The starting design is a helical minibinder of 87 residues, and its target is a 4-oxalocrotonate tautomerase-like domain-containing protein from Pseudomonadota. The binder has no reliable modelled position on the target, so its contacts cannot be assigned. All structures here are computed rather than measured, and every effect on binding is a prediction.

Target: MPIIRITVPEGTELSKKDIIRTEIKSAVLRTLAPKETKYDYVSVSEAHGVIGDGLPVVDVDLRPGREAERKKALVDAIARILFDALNVDSKDIYVLFRENVAENHYTGGSPLPEWKPASHLDSSDQ

Starting binder: SEEVIKELERLKKEFKEEMEEAMKEFRKDPKKGVEKALKVIQKYAQKFSDALYKDQSKEAIEAYDFAMEPVRAYRSLFFKIEEKLNQ

Predicted starting complex, target first:
Amino acid sequence: MPIIRITVPEGTELSKKDIIRTEIKSAVLRTLAPKETKYDYVSVSEAHGVIGDGLPVVDVDLRPGREAERKKALVDAIARILFDALNVDSKDIYVLFRENVAENHYTGGSPLPEWKPASHLDSSDQ
Amino acid sequence: SEEVIKELERLKKEFKEEMEEAMKEFRKDPKKGVEKALKVIQKYAQKFSDALYKDQSKEAIEAYDFAMEPVRAYRSLFFKIEEKLNQ
């Protein structure tokens, strides 16, 4: 399951942070095709200080192997969510993907398997 | 699945009913009404998201997007209202 950290300006209302977290969780399901969906790792935090105009930063930690189309789709979904909640233009949103080999991700004391896209047949079966 | 799509349609109807109650509260007490409306929005955004955890088929995703259209519209409206009330 990818880890998504959204940094928003100091003073962002709790209602906005809650909705951003919920909708980005759904965007991950629609775009990154996680194999396990029981848990999500989406969090929103406030930054103290100024990066430009205090614009949102989004960090995505995941295993390698997601296609560029999936990443672009997630970026576009995040942009719509943040525009609706914070009135931020997509040009002003910074999204960083950080890929790390599957063996460096641990859950329950065990490393994750490699992430691979399903074949067309495997995708249509489920 | 058909069950997830049926659940999304039921949740959409429930959202409409609870949002109408929040709109009545908003007309009486704008600050309380905004709080109630945003809570209803969050509640149903979570319920629709939970339905997607059960089924990520193309059909379920399309049903989710359709169900979420009014939620997003009300959210945009009430976020703007909340900002003005906090000025």

Each step alters the working design, the best binder so far. Substitutions are always in the binder.

## Step 1: Position 42

Would the binder do better or worse with phenylalanine in place of Gln42? Neither, as predicted binding is similar. An aromatic ring replaces a polar amide in the second helix, but the binder still finds no settled position. Gln42 stays.

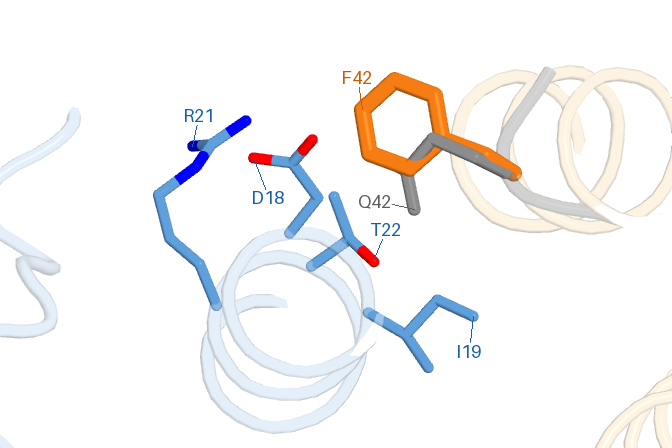
Phenylalanine in place of Gln42 near target Asp18, Ile19, Arg21 and Thr22, with the old side chain gray, the new one orange and target residues blue. The close-ups each come from a single predicted structure, whose polar contacts are dashed; the text goes by what most predictions agree on, which may be fewer bonds.

## Step 2: Positions 38, 68 and 83

Is a variant with phenylalanine in place of Leu38, isoleucine in place of Met68 and leucine in place of Glu83 worth ordering? Probably not; predicted binding drops. The set adds hydrophobic character to the second and third helices without yielding an interface clear enough to explain the loss.

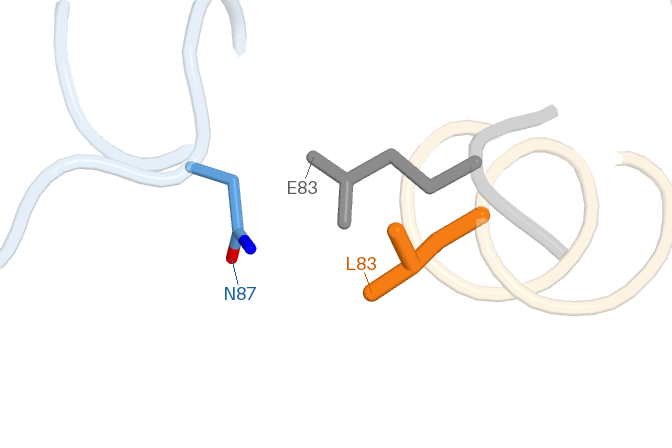
Leucine in place of Glu83 near target Asn87, with the old binder overlaid on the new pose.

## Step 3: Position 46

Is binding worse with tryptophan in place of Gln46? Yes, it is predicted to be worse. The large ring may be hard to accommodate on the second helix, though no dependable contacts confirm this.

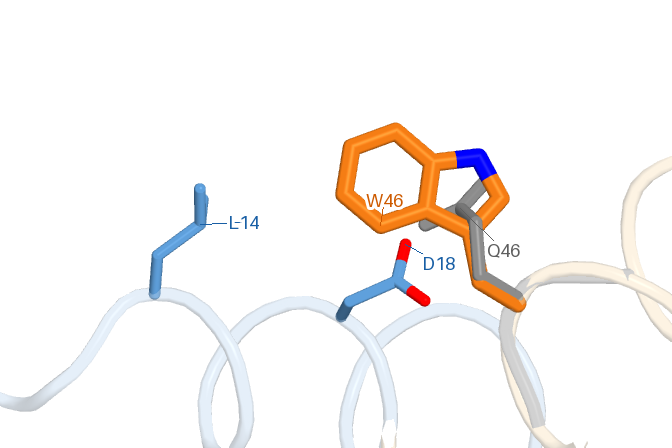
Tryptophan in place of Gln46 near target Leu14 and Asp18, with the old binder superimposed on the new pose.

## Step 4: Positions 64, 65 and 79

What follows from phenylalanine in place of Tyr64, glutamate in place of Asp65 and valine in place of Phe79? Predicted binding weakens. The third helix loses a hydroxyl and a ring and gains a longer acid. With docking unresolved, none can be singled out.

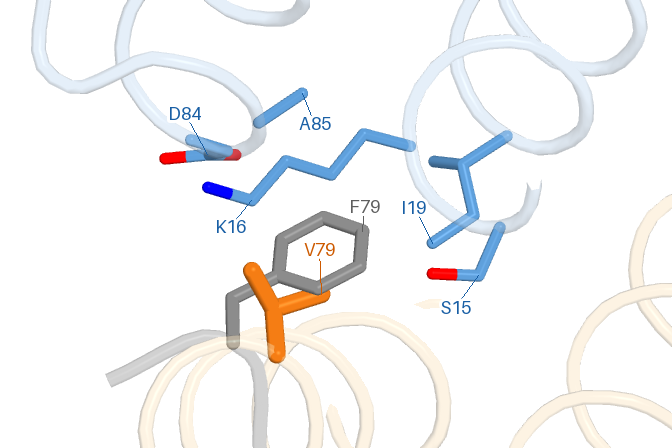
Valine in place of Phe79, with target Ser15, Lys16, Ile19, Asp84 and Ala85.

## Step 5: Positions 45, 72 and 82

Would valine in place of Ala45, lysine in place of Arg72 and arginine in place of Glu82 help or hurt? They are expected to hurt. The set adds bulk to the second helix and reverses a charge on the third, but the uncertain placement leaves the cause open.

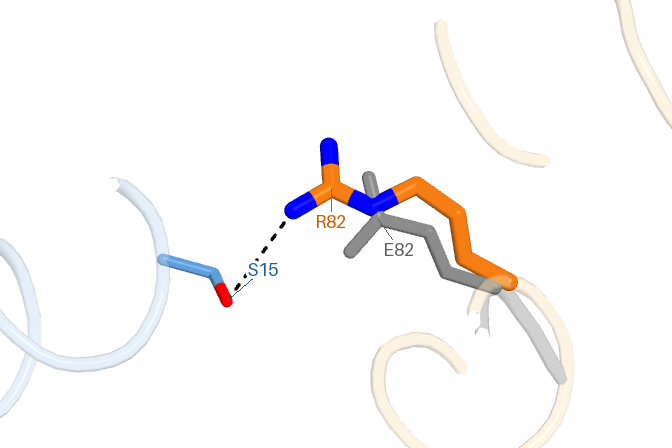
Arginine in place of Glu82 near target Ser15, with the old binder overlaid on the new pose.

## Step 6: Positions 49, 53 and 79

Should we order the variant with histidine in place of Ser49, glutamate in place of Tyr53 and leucine in place of Phe79? Its predicted binding falls, so no. Two large aromatic side chains go and a small polar one grows, with no trustworthy contacts to show which matters.

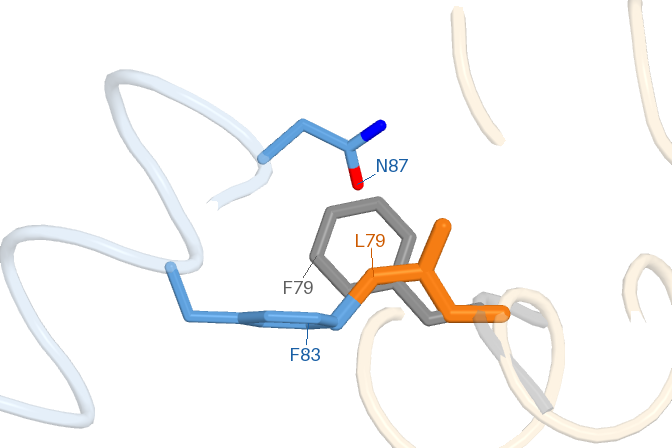
Leucine in place of Phe79 near target Phe83 and Asn87, with the old binder superimposed on the new pose.

## Step 7: Position 65

Does lysine in place of Asp65 make a poorer binder? Yes, the prediction is worse. Reversing this third-helix charge could be unfavorable near a positive patch on the target, though the docking is too uncertain to tell.

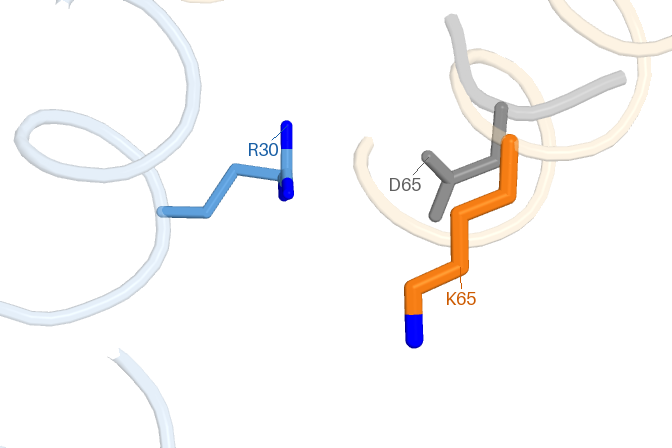
Lysine in place of Asp65, with target Arg30.

## Step 8: Positions 52, 64 and 65

What is the effect of alanine in place of Leu52, tryptophan in place of Tyr64 and proline in place of Asp65? Modelled binding becomes weaker. Proline may disturb the third helix, and alanine offers less packing surface, but no firm interface supports either explanation.

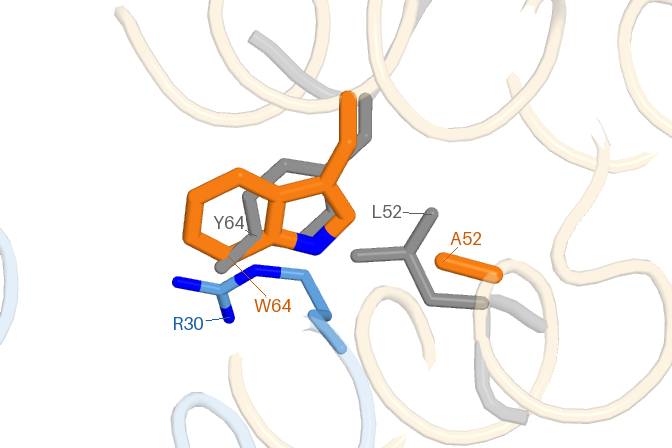
Tryptophan in place of Tyr64 and alanine in place of Leu52 near target Arg30, with the old binder overlaid on the new pose.

## Step 9: Positions 46, 65 and 86

Would binding be better or worse with lysine in place of Gln46, histidine in place of Asp65 and phenylalanine in place of Asn86? Worse, the prediction suggests. The set again removes the acid at 65, though its share of the loss is unknown and the placement remains unsettled.

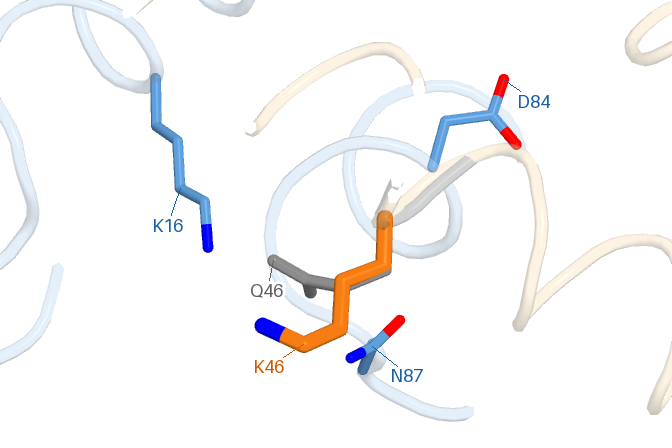
Lysine in place of Gln46 near target Lys16, Asp84 and Asn87, with the old binder superimposed on the new pose.

## Step 10: Position 75

Is leucine in place of Arg75 worth ordering? There is little reason, since predicted binding is about the same. Removing this third-helix charge leaves the docking unresolved, so the starting sequence remains the working design.

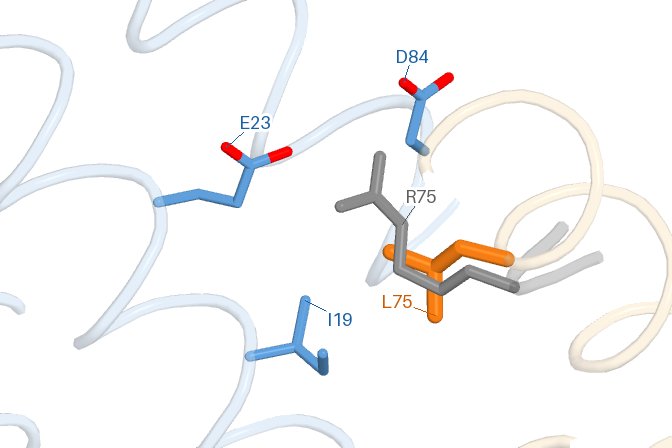
Leucine in place of Arg75, with target Ile19, Glu23 and Asp84.

## Step 11: Position 42

Is the binder worse with leucine in place of Gln42? No, it is predicted to bind better. It now takes a defined position, with Leu42 resting against Asp18 and Ile19 on a target helix. Since phenylalanine made little difference, hydrophobicity alone seems insufficient, and leucine's smaller, branched shape probably fits better. Leu42 enters the working design.

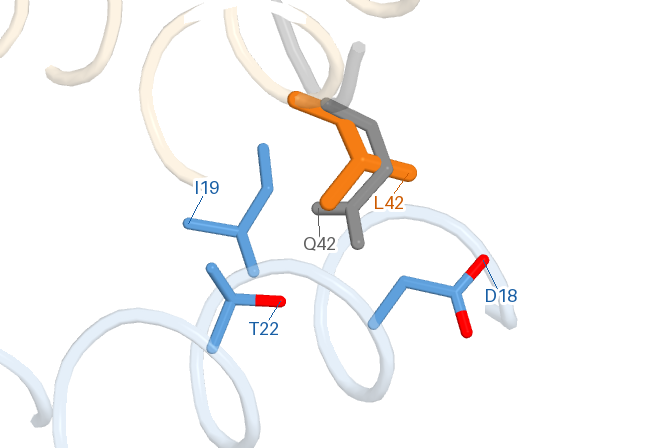
Leucine in place of Gln42, with target Asp18, Ile19 and Thr22.

## Step 12: Positions 72, 79 and 83

What happens with phenylalanine in place of Arg72, glutamine in place of Phe79 and aspartate in place of Glu83? Predicted binding becomes far weaker, and the defined placement is lost.

In the working design, Phe79 lies against the target's Lys16, Ile19 and Ala85, while Glu83 forms a salt bridge with Lys16. A polar amide and a shorter acid plausibly serve these roles poorly. Removing Arg72 should relieve repulsion from target Arg30, but any such benefit fails to rescue the set, which is dropped.

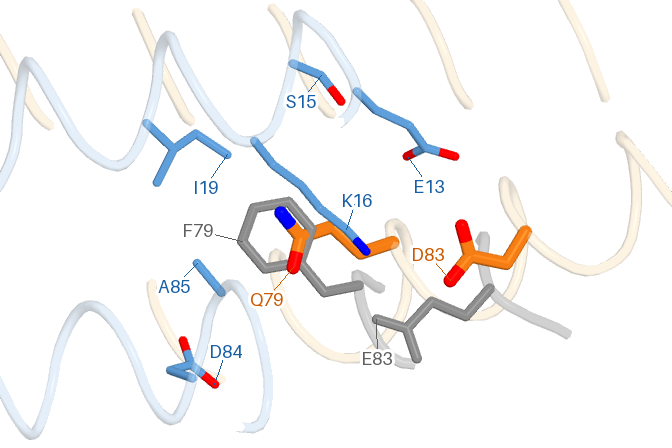
Glutamine in place of Phe79 and aspartate in place of Glu83, with target residues including Lys16, Ile19 and Ala85.

## Step 13: Position 56

Would arginine in place of Gln56 strengthen or weaken binding? It is predicted to strengthen it greatly. From the loop between the second and third helices, Gln56 only grazes target Leu29 and Thr37. The longer arginine lies along Leu29 and hydrogen-bonds to the backbone of target Pro34, probably anchoring this end of the interface.

The gain comes even though the binder's Ser49 and Tyr64 lose their hydrogen bond and packing, respectively, with target Ser26, and Asp65 loses its salt bridge to Arg30. Arg56 is kept.

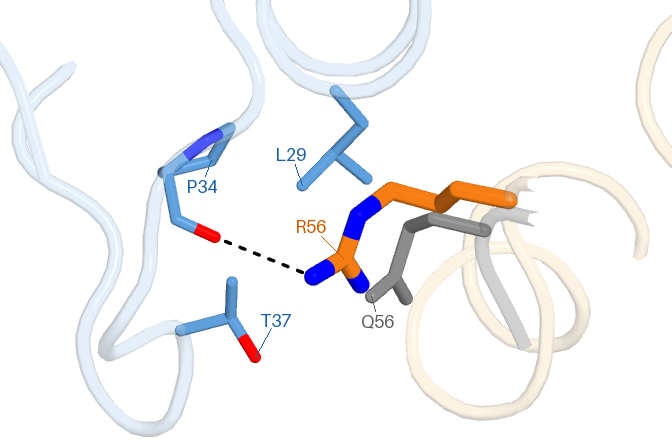
Arginine in place of Gln56, with target Leu29, Pro34 and Thr37.

## Step 14: Positions 45, 49 and 65

Should we order the variant with leucine in place of Ala45, aspartate in place of Ser49 and glutamate in place of Asp65? Yes; predicted binding improves greatly.

All three original residues make only marginal contact. Leu45 now fills space against the target's Ile19, Thr22 and Glu23. Asp49 forms a salt bridge with Lys25, hydrogen-bonds to Ser26 and nestles against Ser26 and Leu29. The longer Glu65 reaches Arg30 to form a salt bridge, although the binder's Gln46 loses contact with Thr22.

Added packing and matched charges probably both help, but their contributions cannot be separated. All three are carried forward, including Glu65, which belonged to a losing set in step 4.

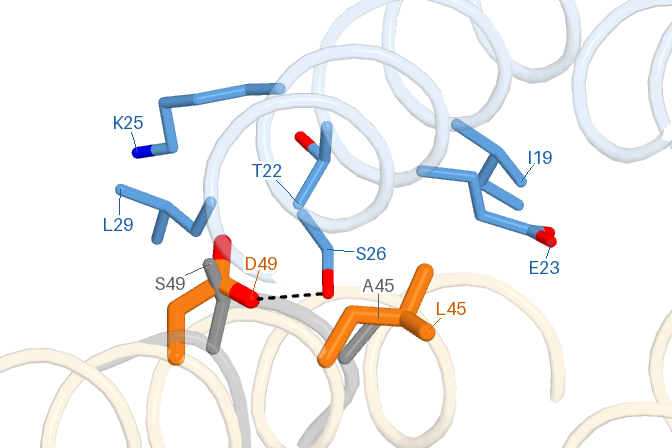
Aspartate in place of Ser49 and leucine in place of Ala45, with target Ile19, Thr22, Glu23, Lys25, Ser26 and Leu29.

## Step 15: Position 8

Is binding worse with alanine in place of Leu8? No, the predictions are comparable. Neither side chain, on the first helix, makes lasting contact with the target. Small shifts elsewhere seem to balance: binder Leu42 and Leu45 leave Thr22, Asp49 trades packing on Ser26 for a hydrogen bond to its backbone, and Glu65 presses against Arg30. Leu8 stays.

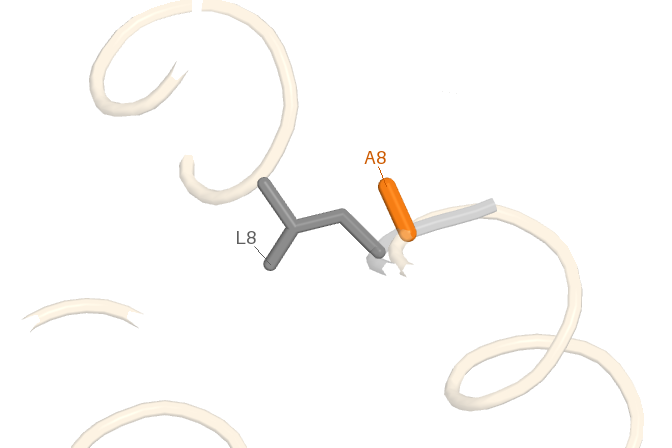
Alanine in place of Leu8, with no target residue near enough to draw.

## Step 16: Positions 45, 79 and 82

What results from phenylalanine in place of Leu45, tryptophan in place of Phe79 and lysine in place of Glu82? Modelled binding becomes much weaker.

Phe45 loses leucine's contact with target Ile19, and binder Asp49 loses its salt bridge to Lys25. Yet Trp79 keeps the old contacts and adds target Asp84, while Lys82 removes a repulsion from Glu13 and retains the hydrogen bond to Ser15. The larger rings may push the helices out of their best fit, but the contacts only partly explain so large a drop. The set is discarded.

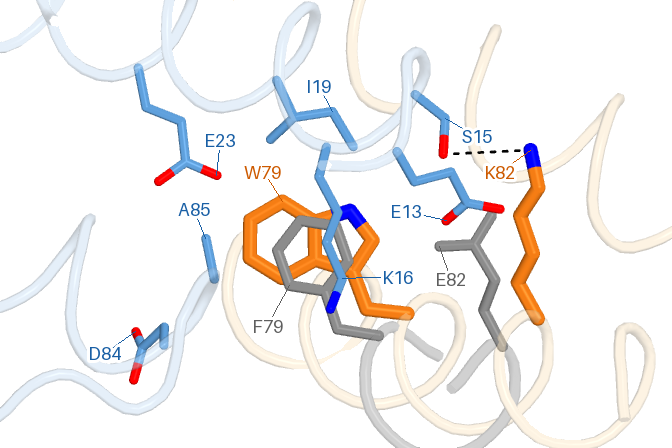
Tryptophan in place of Phe79 and lysine in place of Glu82, with target residues including Glu13, Ser15, Lys16, Ile19 and Asp84.

## Step 17: Positions 53, 60 and 73

Would the binder do better or worse with glutamate in place of Tyr53, glycine in place of Ala60 and proline in place of Ala73? Better, according to the prediction.

Tyr53 rests on target Leu29 and Thr37. Glu53 keeps Thr37 and trades Leu29 for a salt bridge with Lys25. Binder Leu52 and Tyr64 settle against Ser26, while Asp49 loses its packing there and Leu42 and Leu45 leave Thr22.

Positions 60 and 73 make no persistent target contact, though glycine and proline could reshape the third helix. The salt bridge is a plausible cause, but Glu53 is never tested alone and was in a losing set in step 6. All three are kept.

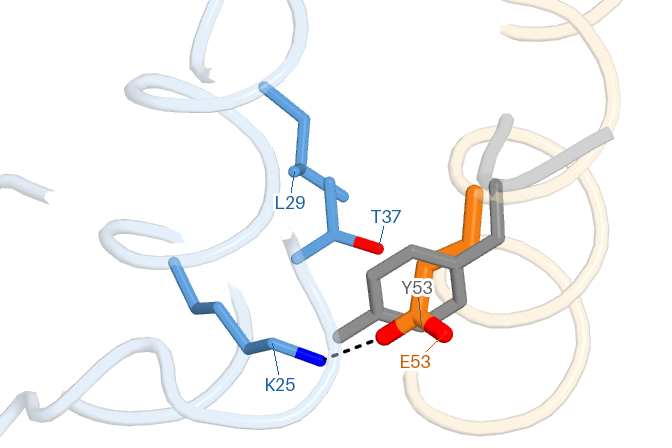
Glutamate in place of Tyr53, with target Lys25, Leu29 and Thr37.

## What the predictions favor

The design from step 17 is the best overall. It has a confidently modelled interface and is predicted to bind far better than the start.

Final binder: SEEVIKELERLKKEFKEEMEEAMKEFRKDPKKGVEKALKVILKYLQKFDDALEKDRSKEGIEAYEFAMEPVRPYRSLFFKIEEKLNQ

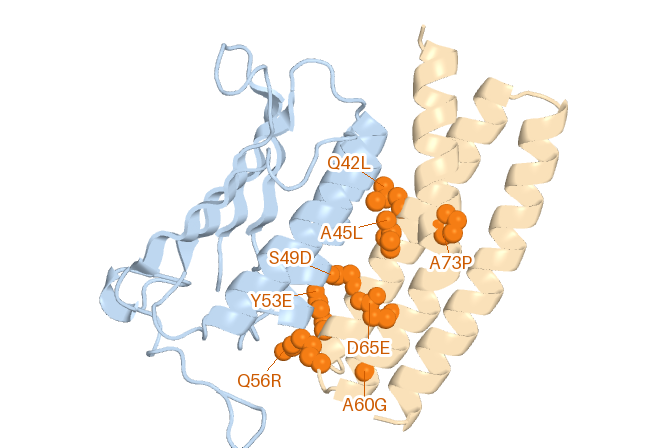
The final complex, with the target pale blue, the binder pale orange and side chains that differ from the start as orange spheres.

The predictions favor hydrophobic side chains of the right size around target Ile19: leucine at binder positions 42 and 45, and phenylalanine at 79. Farther along, they favor acids at 49 and 53 facing Lys25 and at 65 facing Arg30, with Leu52, Ile61 and Tyr64 also packing against Arg30. Arginine at 56 supplies the reach to the target's Pro34 backbone. In the final model, Glu83 pairs with target Lys16, and Arg75 with Glu23 and Asp84.

Leu42 and Arg56 have the clearest support, because each improves the prediction alone. Substitutions to avoid are tryptophan at 46 and lysine at 65, both unfavorable in the starting design. Enlarging 45 or replacing Phe79 also looks risky, though that evidence comes only from combined substitutions.